# Substitutions in a minibinder against a Burkholderia type III secretion protein

Target, a type III secretion protein from Burkholderia: MPDDDHVVLQRFFASGGSIRMLADVERRDLDTLYAYATQLFDMGELHAARNFFLMLARVDHWNFDYWFALGLCQQRLARHDEAIFCFSRAGMIGVDDPRASYHAGVSYRLAGNLDYAAKAFRAALNWCGERDGHRDIKANAMQQLAQCEGET

Starting binder: MSKKKMTAEELIKKIEEELKKYAKDNDIDISEEKIEELLRIAEELMEGSEVSEPLFRLILIAFILSLND

Predicted structure:
């Protein structure tokens, strides 16, 4: 059975070759939608938040924050294959941002894929470098990597 | 300009109408409890807000996706 999300979105964005659905959408509309999605996420309405972030990523699919937030929703929903896909899309957009690799590592670990988790955490450390702005995520990635390598 | 914005009250009513129409048009058996849940979320989320027509369409699609959750 095809993904119901895929069919619904395809219907609204691609049907009839029309771009009317996206007509007059402004950055402020997307910012408001993002704020709503974040509020839903913080309230624990994870399924609704996921659907709002999915809309955002489909409208502006070259936005790091939209794919990253969608990934976090999928991760909290324990949909780790989907989360890793989202973090991979975010990582292609923000290649020097260690957050995408770090959270992909978390989802790999939670899914039991320790080899891939370790690789993802090493990639996150590479993107951290020695920058002060990445100190917390660097420490977290080192701890996670040690845990992955200590387990057999 | 003000004619292009919807109040939270107008938005909630319109969302309910559109969700029910979508379900009927696509032969989706949706419970009243599910509709009420989505409307409660919409009300909490958008309290006091005014929403442009393009933004409303995006919000509506997101709630239509939620019918399949």
């Amino acid at each position: 059975m095809p993904d119901d999300d895929h069919v619904v979105l395809q219907r609204f964005f691609a049907s009839g070759g029309s771009i009317r659905m996206l007509a007059d959408v402004e950055r402020r509309d997307l910012d408001t939608l993002y704020a709503y999605a974040t509020q839903l996420f913080d309230m624990g309405e994870l399924h609704a938040a996921r659907n709002f972030f999915l809309m955002l990523a489909r409208v502006d699919h070259w936005n790091f924050d939209y794919w990253f937030a969608l990934g976090l929703c999928q991760q909290r929903l324990a949909r780790h294959d989907e989360a890793i896909f989202c973090f991979s899309r975010a990582g292609m957009i923000g290649v020097d941002d260690p957050r995408a690799s770090y959270h992909a590592g978390v989802s790999y670990r939670l899914a039991g894929n320790l080899d891939y988790a370790a690789k993802a955490f090493r990639a996150a450390l590479n993107w951290c470098g020695e920058r002060d702005g990445h100190r917390d995520i660097k420490a977290n990635a080192m701890q996670q990597l040690a845990q992955c390598e200590g387990e057999t | 300009m003000s004619k292009k914005k919807m109040t939270a009250e107008e938005l909630i009513k319109k969302i309910e109408e559109e969700l029910k129409k979508y379900a009927k048009d696509n032969d989706i058996d949706i419970s009243e409890e599910k509709i009420e849940e989505l409307l409660r979320i919409a009300e909490e989320l958008m309290e006091g807000s005014e929403v442009s027509e393009p933004l409303f369409r995006l919000i509506l699609i997101a709630f239509i996706l939620s019918l399949n959750d």

All structures and binding outcomes here came from computation, and none was measured experimentally.

## Phe63→Leu

This substitution was predicted to diminish binding relative to the starting binder, which served as the baseline. On binder helix 3, Leu63 still lay against the target's Phe52, as Phe63 had. Trading an aromatic ring for a smaller aliphatic group may have weakened that fit. Binder Ile41 and Leu45 picked up contacts, while binder Arg40 lost its salt bridge to target Glu45.

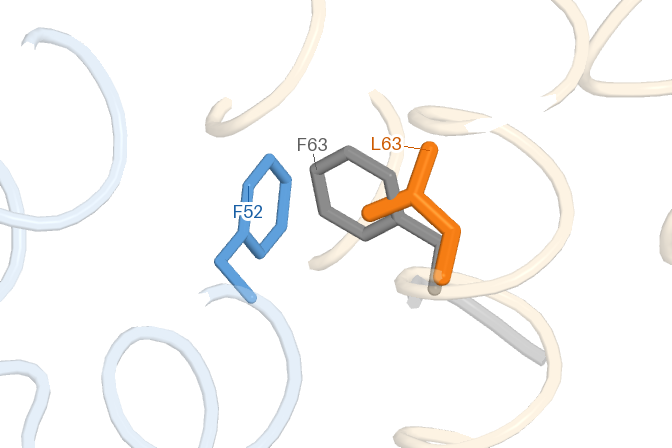
Phe63→Leu beside target Phe52, with the old side chain in gray, the new one in orange and target residues in blue. Dashes in these pictures mark polar contacts in a single prediction; the text goes by what most predictions agree on, which may be fewer bonds.

## Leu38→Tyr

The result was a large predicted loss. Leu38, on binder helix 2, had no consistent contact with the target, and the tyrosine design could not be placed with confidence. The bulky ring might have disturbed the binder's own packing, but the contacts offered no explanation.

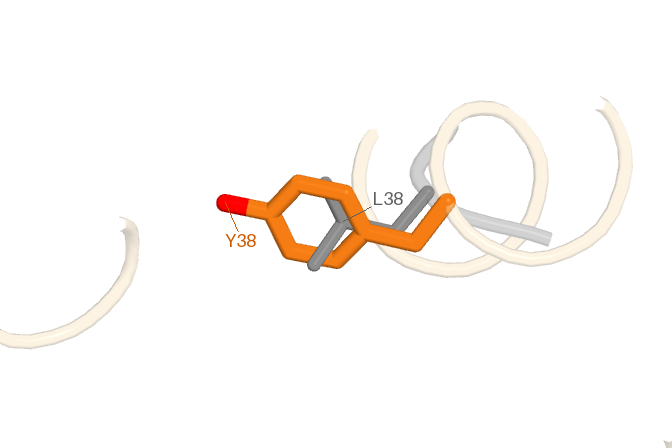
Leu38→Tyr, with no target residue near enough to be drawn.

## Pro54→Thr

Threonine here was predicted to diminish binding sharply. Pro54, in binder helix 3, had rested against target Asp24 and Val25. Proline restricts the backbone and often suits the start of a helix, so both rigidity and a nonpolar contact may have been lost. With no reliable pose for the new design, that remained a guess.

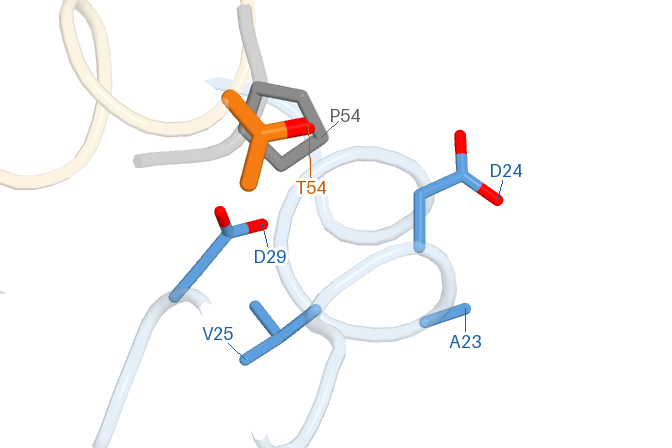
Pro54→Thr with target Ala23, Asp24, Val25 and Asp29.

## Ile59→Phe

The modelled interface deteriorated badly. Ile59, on binder helix 3, had nestled against the target's Tyr36 and Phe52. Phenylalanine is hydrophobic too, but its broad, rigid ring may not have fitted the same space. The resulting pose was too uncertain to confirm this.

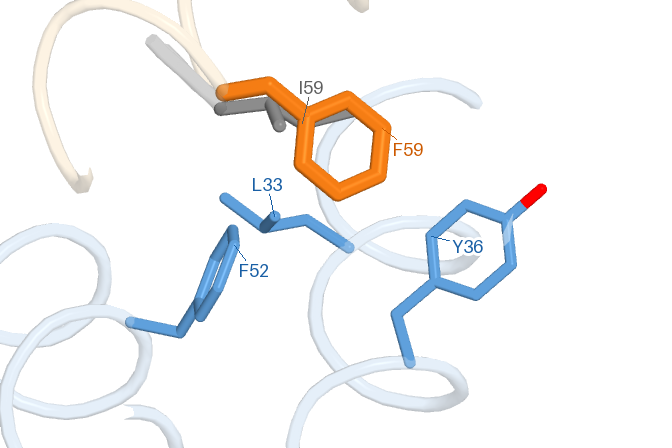
Ile59→Phe with target Leu33, Tyr36 and Phe52.

## Tyr22→Trp

This design gave a predicted loss. Tyr22 on binder helix 1 had touched target Phe12, whereas tryptophan made no lasting contact with the target. Binder Leu65 also parted from target Asp5. The larger ring apparently could not take over the tyrosine's place.

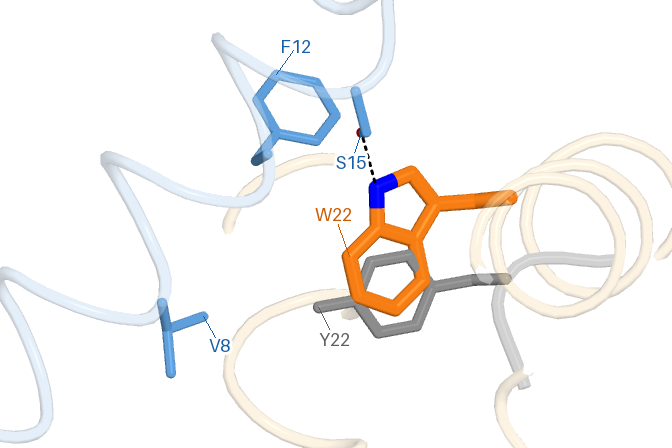
Tyr22→Trp with target Val8, Phe12 and Ser15.

## Leu65→Glu

A large predicted loss followed. Leu65, late in binder helix 3, had been surrounded by target Asp5, Val8, Leu9, Asn51 and Met55. Glutamate kept Asn51 and reached Phe13 but gave up the others, and binder Ile64 lost target Phe12. A carboxylate is costly to strip of water, which probably made it a poor match for this largely nonpolar pocket.

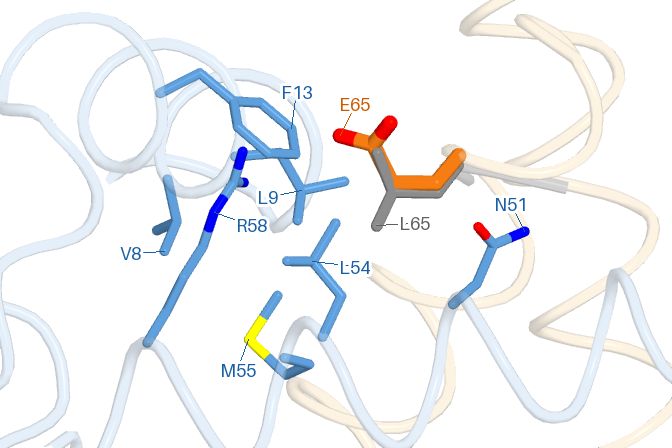
Leu65→Glu with target Val8, Leu9, Phe13, Asn51, Leu54, Met55 and Arg58.

## Ala42→Leu

Leucine here was predicted to boost binding, and the design became the baseline. Ala42 on binder helix 2 had made no regular contact with the target. The longer leucine reached target Tyr36, whose ring offers a good surface for a nonpolar side chain.

The binder also shifted. Its Lys34 formed a salt bridge with target Glu45, while its Leu38 met that glutamate and made a backbone hydrogen bond to target Tyr36. In exchange, binder Arg40 lost its bridge to Glu45, and binder Leu45 left target Gln39 and Leu40. The gain may therefore have reflected the new placement as much as the leucine's own contact.

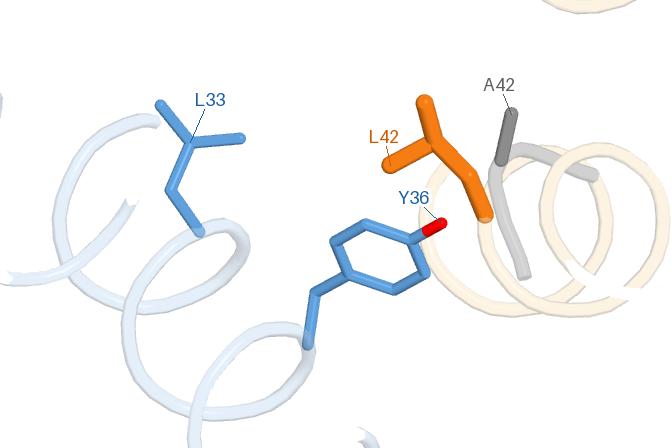
Ala42→Leu with target Leu33 and Tyr36, the old binder superimposed on the new pose.

## Leu45→Phe

Against the Leu42 baseline, the modelled interface deteriorated. Leu45 on binder helix 2 had leaned on target Tyr36, and phenylalanine extended that contact to Ala35 and Gln39. Binder Leu38 and Met46 also gained contacts, but binder Ile41 lost target Gln39 and binder Phe63 lost target Tyr36. The ring may have won its extra surface at the expense of better-fitting neighbours.

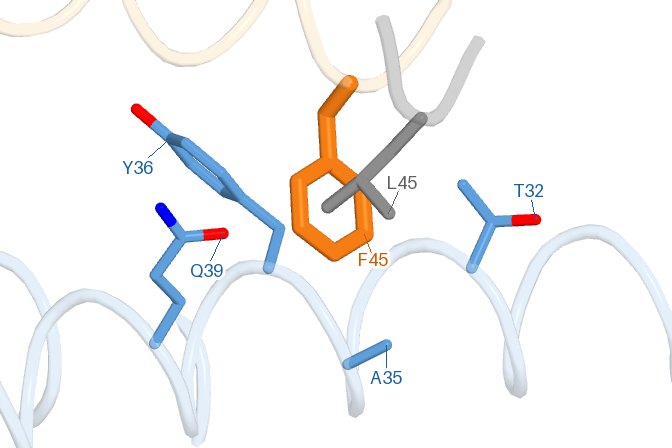
Leu45→Phe with target Thr32, Ala35, Tyr36 and Gln39.

## Ile41→Ser

Serine was predicted to diminish binding. From binder helix 2, Ile41 had spanned target Tyr36, Gln39 and Met43, while serine only grazed Tyr36 and Gln39. The small polar group probably left too much of this surface uncovered, and a new contact between binder Ala62 and target Asn51 did not compensate.

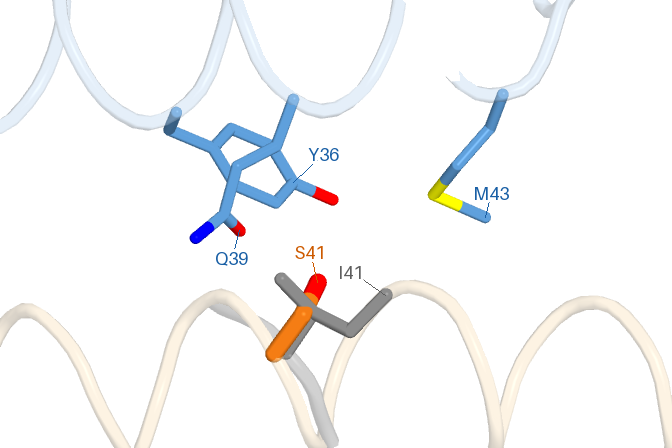
Ile41→Ser with target Tyr36, Gln39 and Met43.

## Leu39→Lys

This substitution brought a large predicted loss. Leu39 on binder helix 2 had only brushed target Tyr36, and lysine had no stable target contact. The binder moved, losing the Lys34 salt bridge and the Leu38 contacts that had arrived with Leu42, and new contacts, including a bridge from binder Lys3 to target Glu26, did not make up for them. Leu39 may have helped hold the binder's helices in place, a job poorly suited to a charged residue.

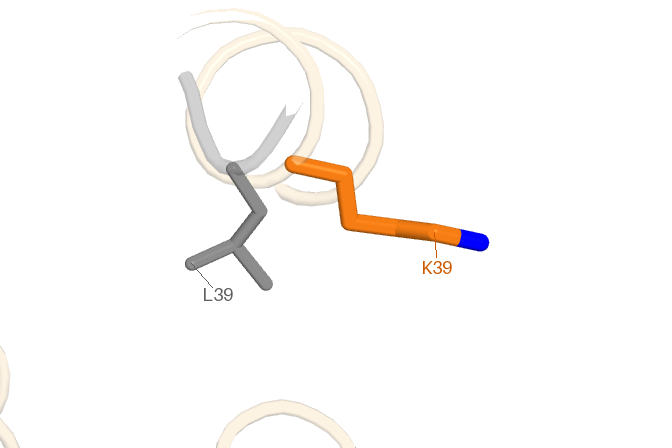
Leu39→Lys, with the old binder superimposed on the new pose and no target residue near enough to be drawn.

## Ile61→Tyr

The modelled interface deteriorated severely. Ile61 on binder helix 3 had contacted target Met55, and tyrosine added Phe12, Met21 and Leu22. However, the binder was displaced, and its Lys34 and Leu38 lost their hold on target Glu45 and Tyr36. Making room for the ring probably cost more than its new hydrophobic contacts returned.

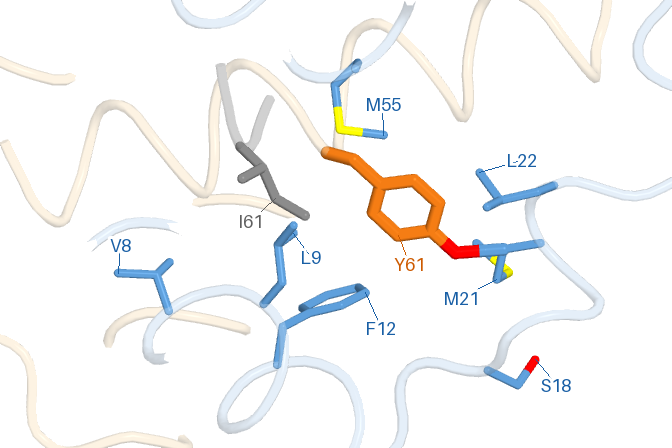
Ile61→Tyr with target Val8, Leu9, Phe12, Ser18, Met21, Leu22 and Met55.

## Asn68→Pro

Proline at this position was predicted to diminish binding greatly. Asn68, at the end of binder helix 3, had touched target Pro2, and proline kept no dependable contact. As the pose changed, binder Ile61 left target Met55, and binder Asp69 lost both its contact with target His47 and its salt bridge to Arg50. Proline cannot donate a backbone hydrogen bond, so it may have distorted the helix end that positioned Asp69.

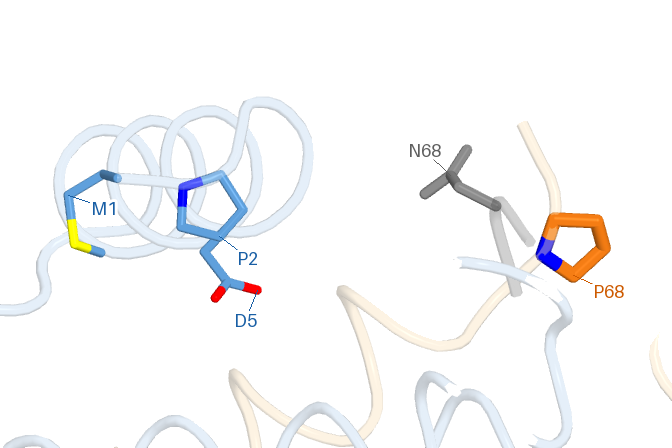
Asn68→Pro with target Met1, Pro2 and Asp5.

## Ile41→Asn

The outcome was a predicted loss. Asparagine stayed near target Tyr36, Gln39 and Met43 but only skimmed the surface that isoleucine had covered, and binder Asp69 lost contact with target His47. Together with serine, this suggested that a short polar side chain could not replace the nonpolar bulk at binder position 41.

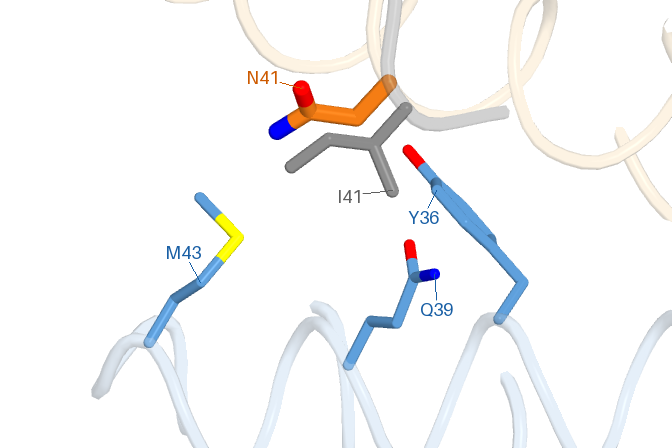
Ile41→Asn with target Tyr36, Gln39 and Met43.

## Ser49→Pro

Here the modelled interface deteriorated greatly. Ser49, in the loop between binder helices 2 and 3, had made only glancing contact with target Arg28, and proline made none that persisted. The binder shifted, gaining contacts with target Asp29 and Thr32 but losing those of its Lys34 and Leu38. A more constrained loop may have altered how the helices were presented.

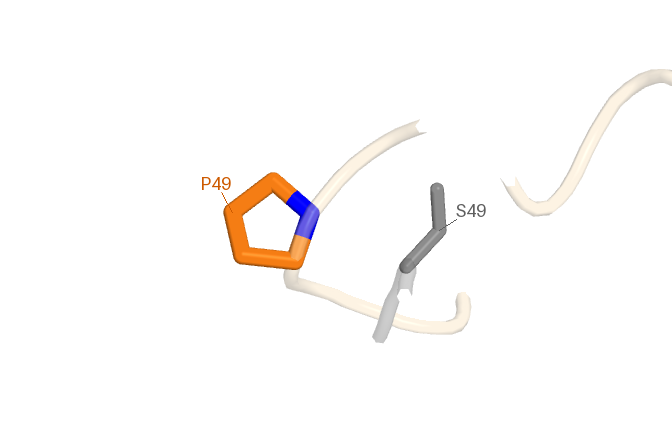
Ser49→Pro, with the old binder superimposed on the new pose and no target residue near enough to be drawn.

## Ser52→Thr

Adding this methyl group produced a large predicted loss. The binder's loop residue Ser52 had hydrogen-bonded to target Asp29 in the starting design but had no consistent target contact in the baseline. The threonine design yielded no trustworthy pose, so the contacts could not account for the result. Branching next to the backbone might have strained the loop.

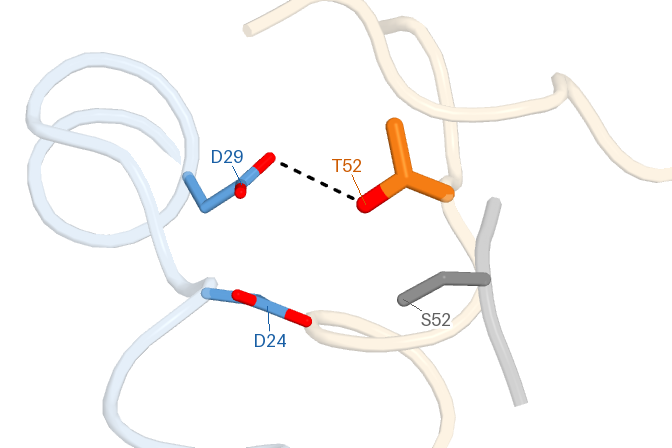
Ser52→Thr with target Asp24 and Asp29.

## Ser66→Thr

The modelled interface improved, and this design, carrying Leu42 and Thr66, became the baseline. Ser66 on binder helix 3 had touched target Ala48 and hydrogen-bonded to Asn51. Threonine preserved both interactions and also reached target His47. Its methyl group probably filled a little spare room while the hydroxyl continued to serve the polar partner.

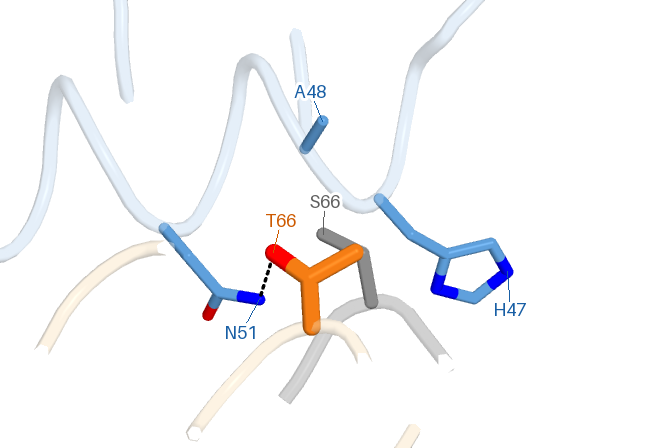
Ser66→Thr with target His47, Ala48 and Asn51.

## Ile41→Met

Predicted binding was essentially unchanged, so the baseline kept isoleucine. Methionine covered the same target residues, Tyr36, Gln39 and Met43, and binder Leu45 gained a contact with Gln39. Given the losses with serine and asparagine, this position seemed to need nonpolar reach more than one exact shape.

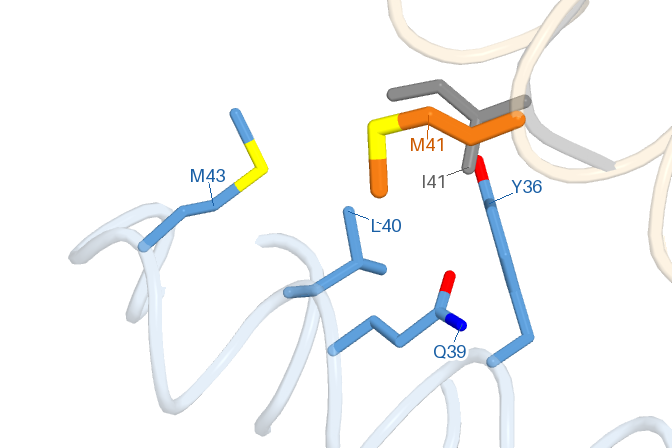
Ile41→Met with target Tyr36, Gln39, Leu40 and Met43.

## Ile59→Leu

This swap was predicted to diminish binding. In the baseline, binder Ile59 lay against target Leu33 and Phe52, but leucine retained only Leu33. Binder Thr66 and Asp69 lost their interactions with target His47, and like charges drew close: binder Lys5 to target Arg28, and binder Glu37 to target Glu45. Since phenylalanine had also given a loss, the site appeared to favor isoleucine's particular branching.

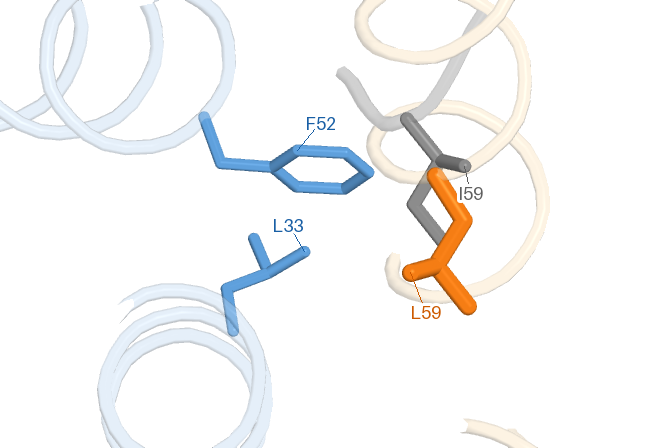
Ile59→Leu with target Leu33 and Phe52.

## Ile61→Glu

The modelled interface held about level, and the substitution was not carried forward. In this baseline, binder Ile61 touched target Phe12, Leu22 and Met55. Glutamate kept Met55, met Phe13 and formed a salt bridge with target Arg58, which plausibly offset the lost hydrophobic contacts. Unlike the tyrosine ring, its slim, flexible chain seemed to fit without displacing the binder.

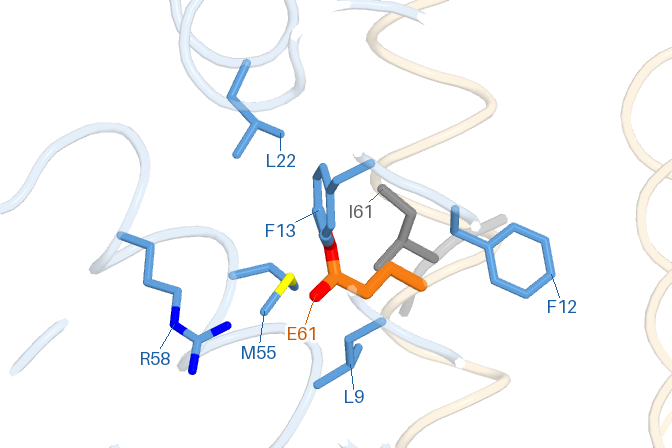
Ile61→Glu with target Leu9, Phe12, Phe13, Leu22, Met55 and Arg58.

## The final design: Ala42→Leu/Ser66→Thr

The best design overall carried Ala42→Leu/Ser66→Thr. It showed a large predicted gain over the starting binder, and its interface was modelled with confidence.

Final binder: MSKKKMTAEELIKKIEEELKKYAKDNDIDISEEKIEELLRILEELMEGSEVSEPLFRLILIAFILTLND

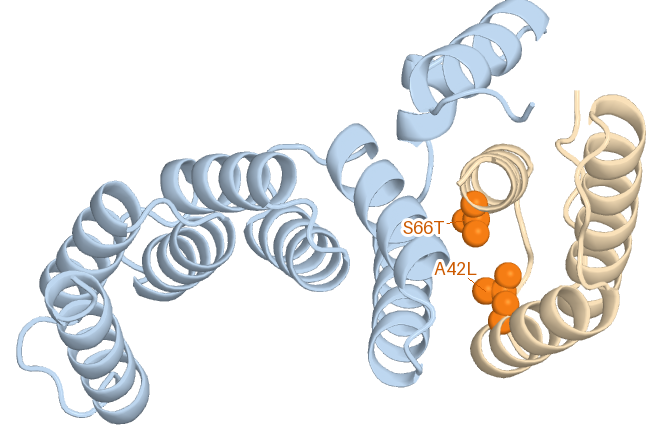
The final complex, with the target in pale blue, the binder in pale orange and the side chains that differ from the start as orange spheres.

## What this target wants from a binder

The predictions favor a closely fitted hydrophobic face on binder helix 3. Binder Leu55, Leu58, Ile59, Ile61, Ala62 and Phe63 together covered a target surface that included Phe12, Leu22, Leu33, Tyr36, Phe52 and Met55. Isoleucine was preferred at 59 and phenylalanine at 63, and Leu65, near target Val8, fared far better than glutamate. Position 61 accepted isoleucine or a glutamate able to reach target Arg58.

On binder helix 2, the models favor medium-sized nonpolar side chains around target Tyr36: isoleucine or methionine at 41, and leucine at 42 and 45. Polar interactions flanked this core. Binder Lys34 paired with target Glu45, the backbone of binder Leu38 bonded to target Tyr36, and binder Asp69 engaged target His47, Arg50 and Asn51. At binder position 66, threonine was favored, with a hydroxyl for target Asn51 and enough bulk to meet His47.

The predictions disfavor larger aromatic rings at binder positions 22, 38, 45, 59 and 61, even where they add contacts, as well as short polar residues at 41 and lysine at 39. They also favor keeping Ser49, Ser52 and Pro54 and avoiding proline at 68. These binder residues made little or only local contact with the target, yet replacing them brought large predicted losses, perhaps because they set the shape of the binding face.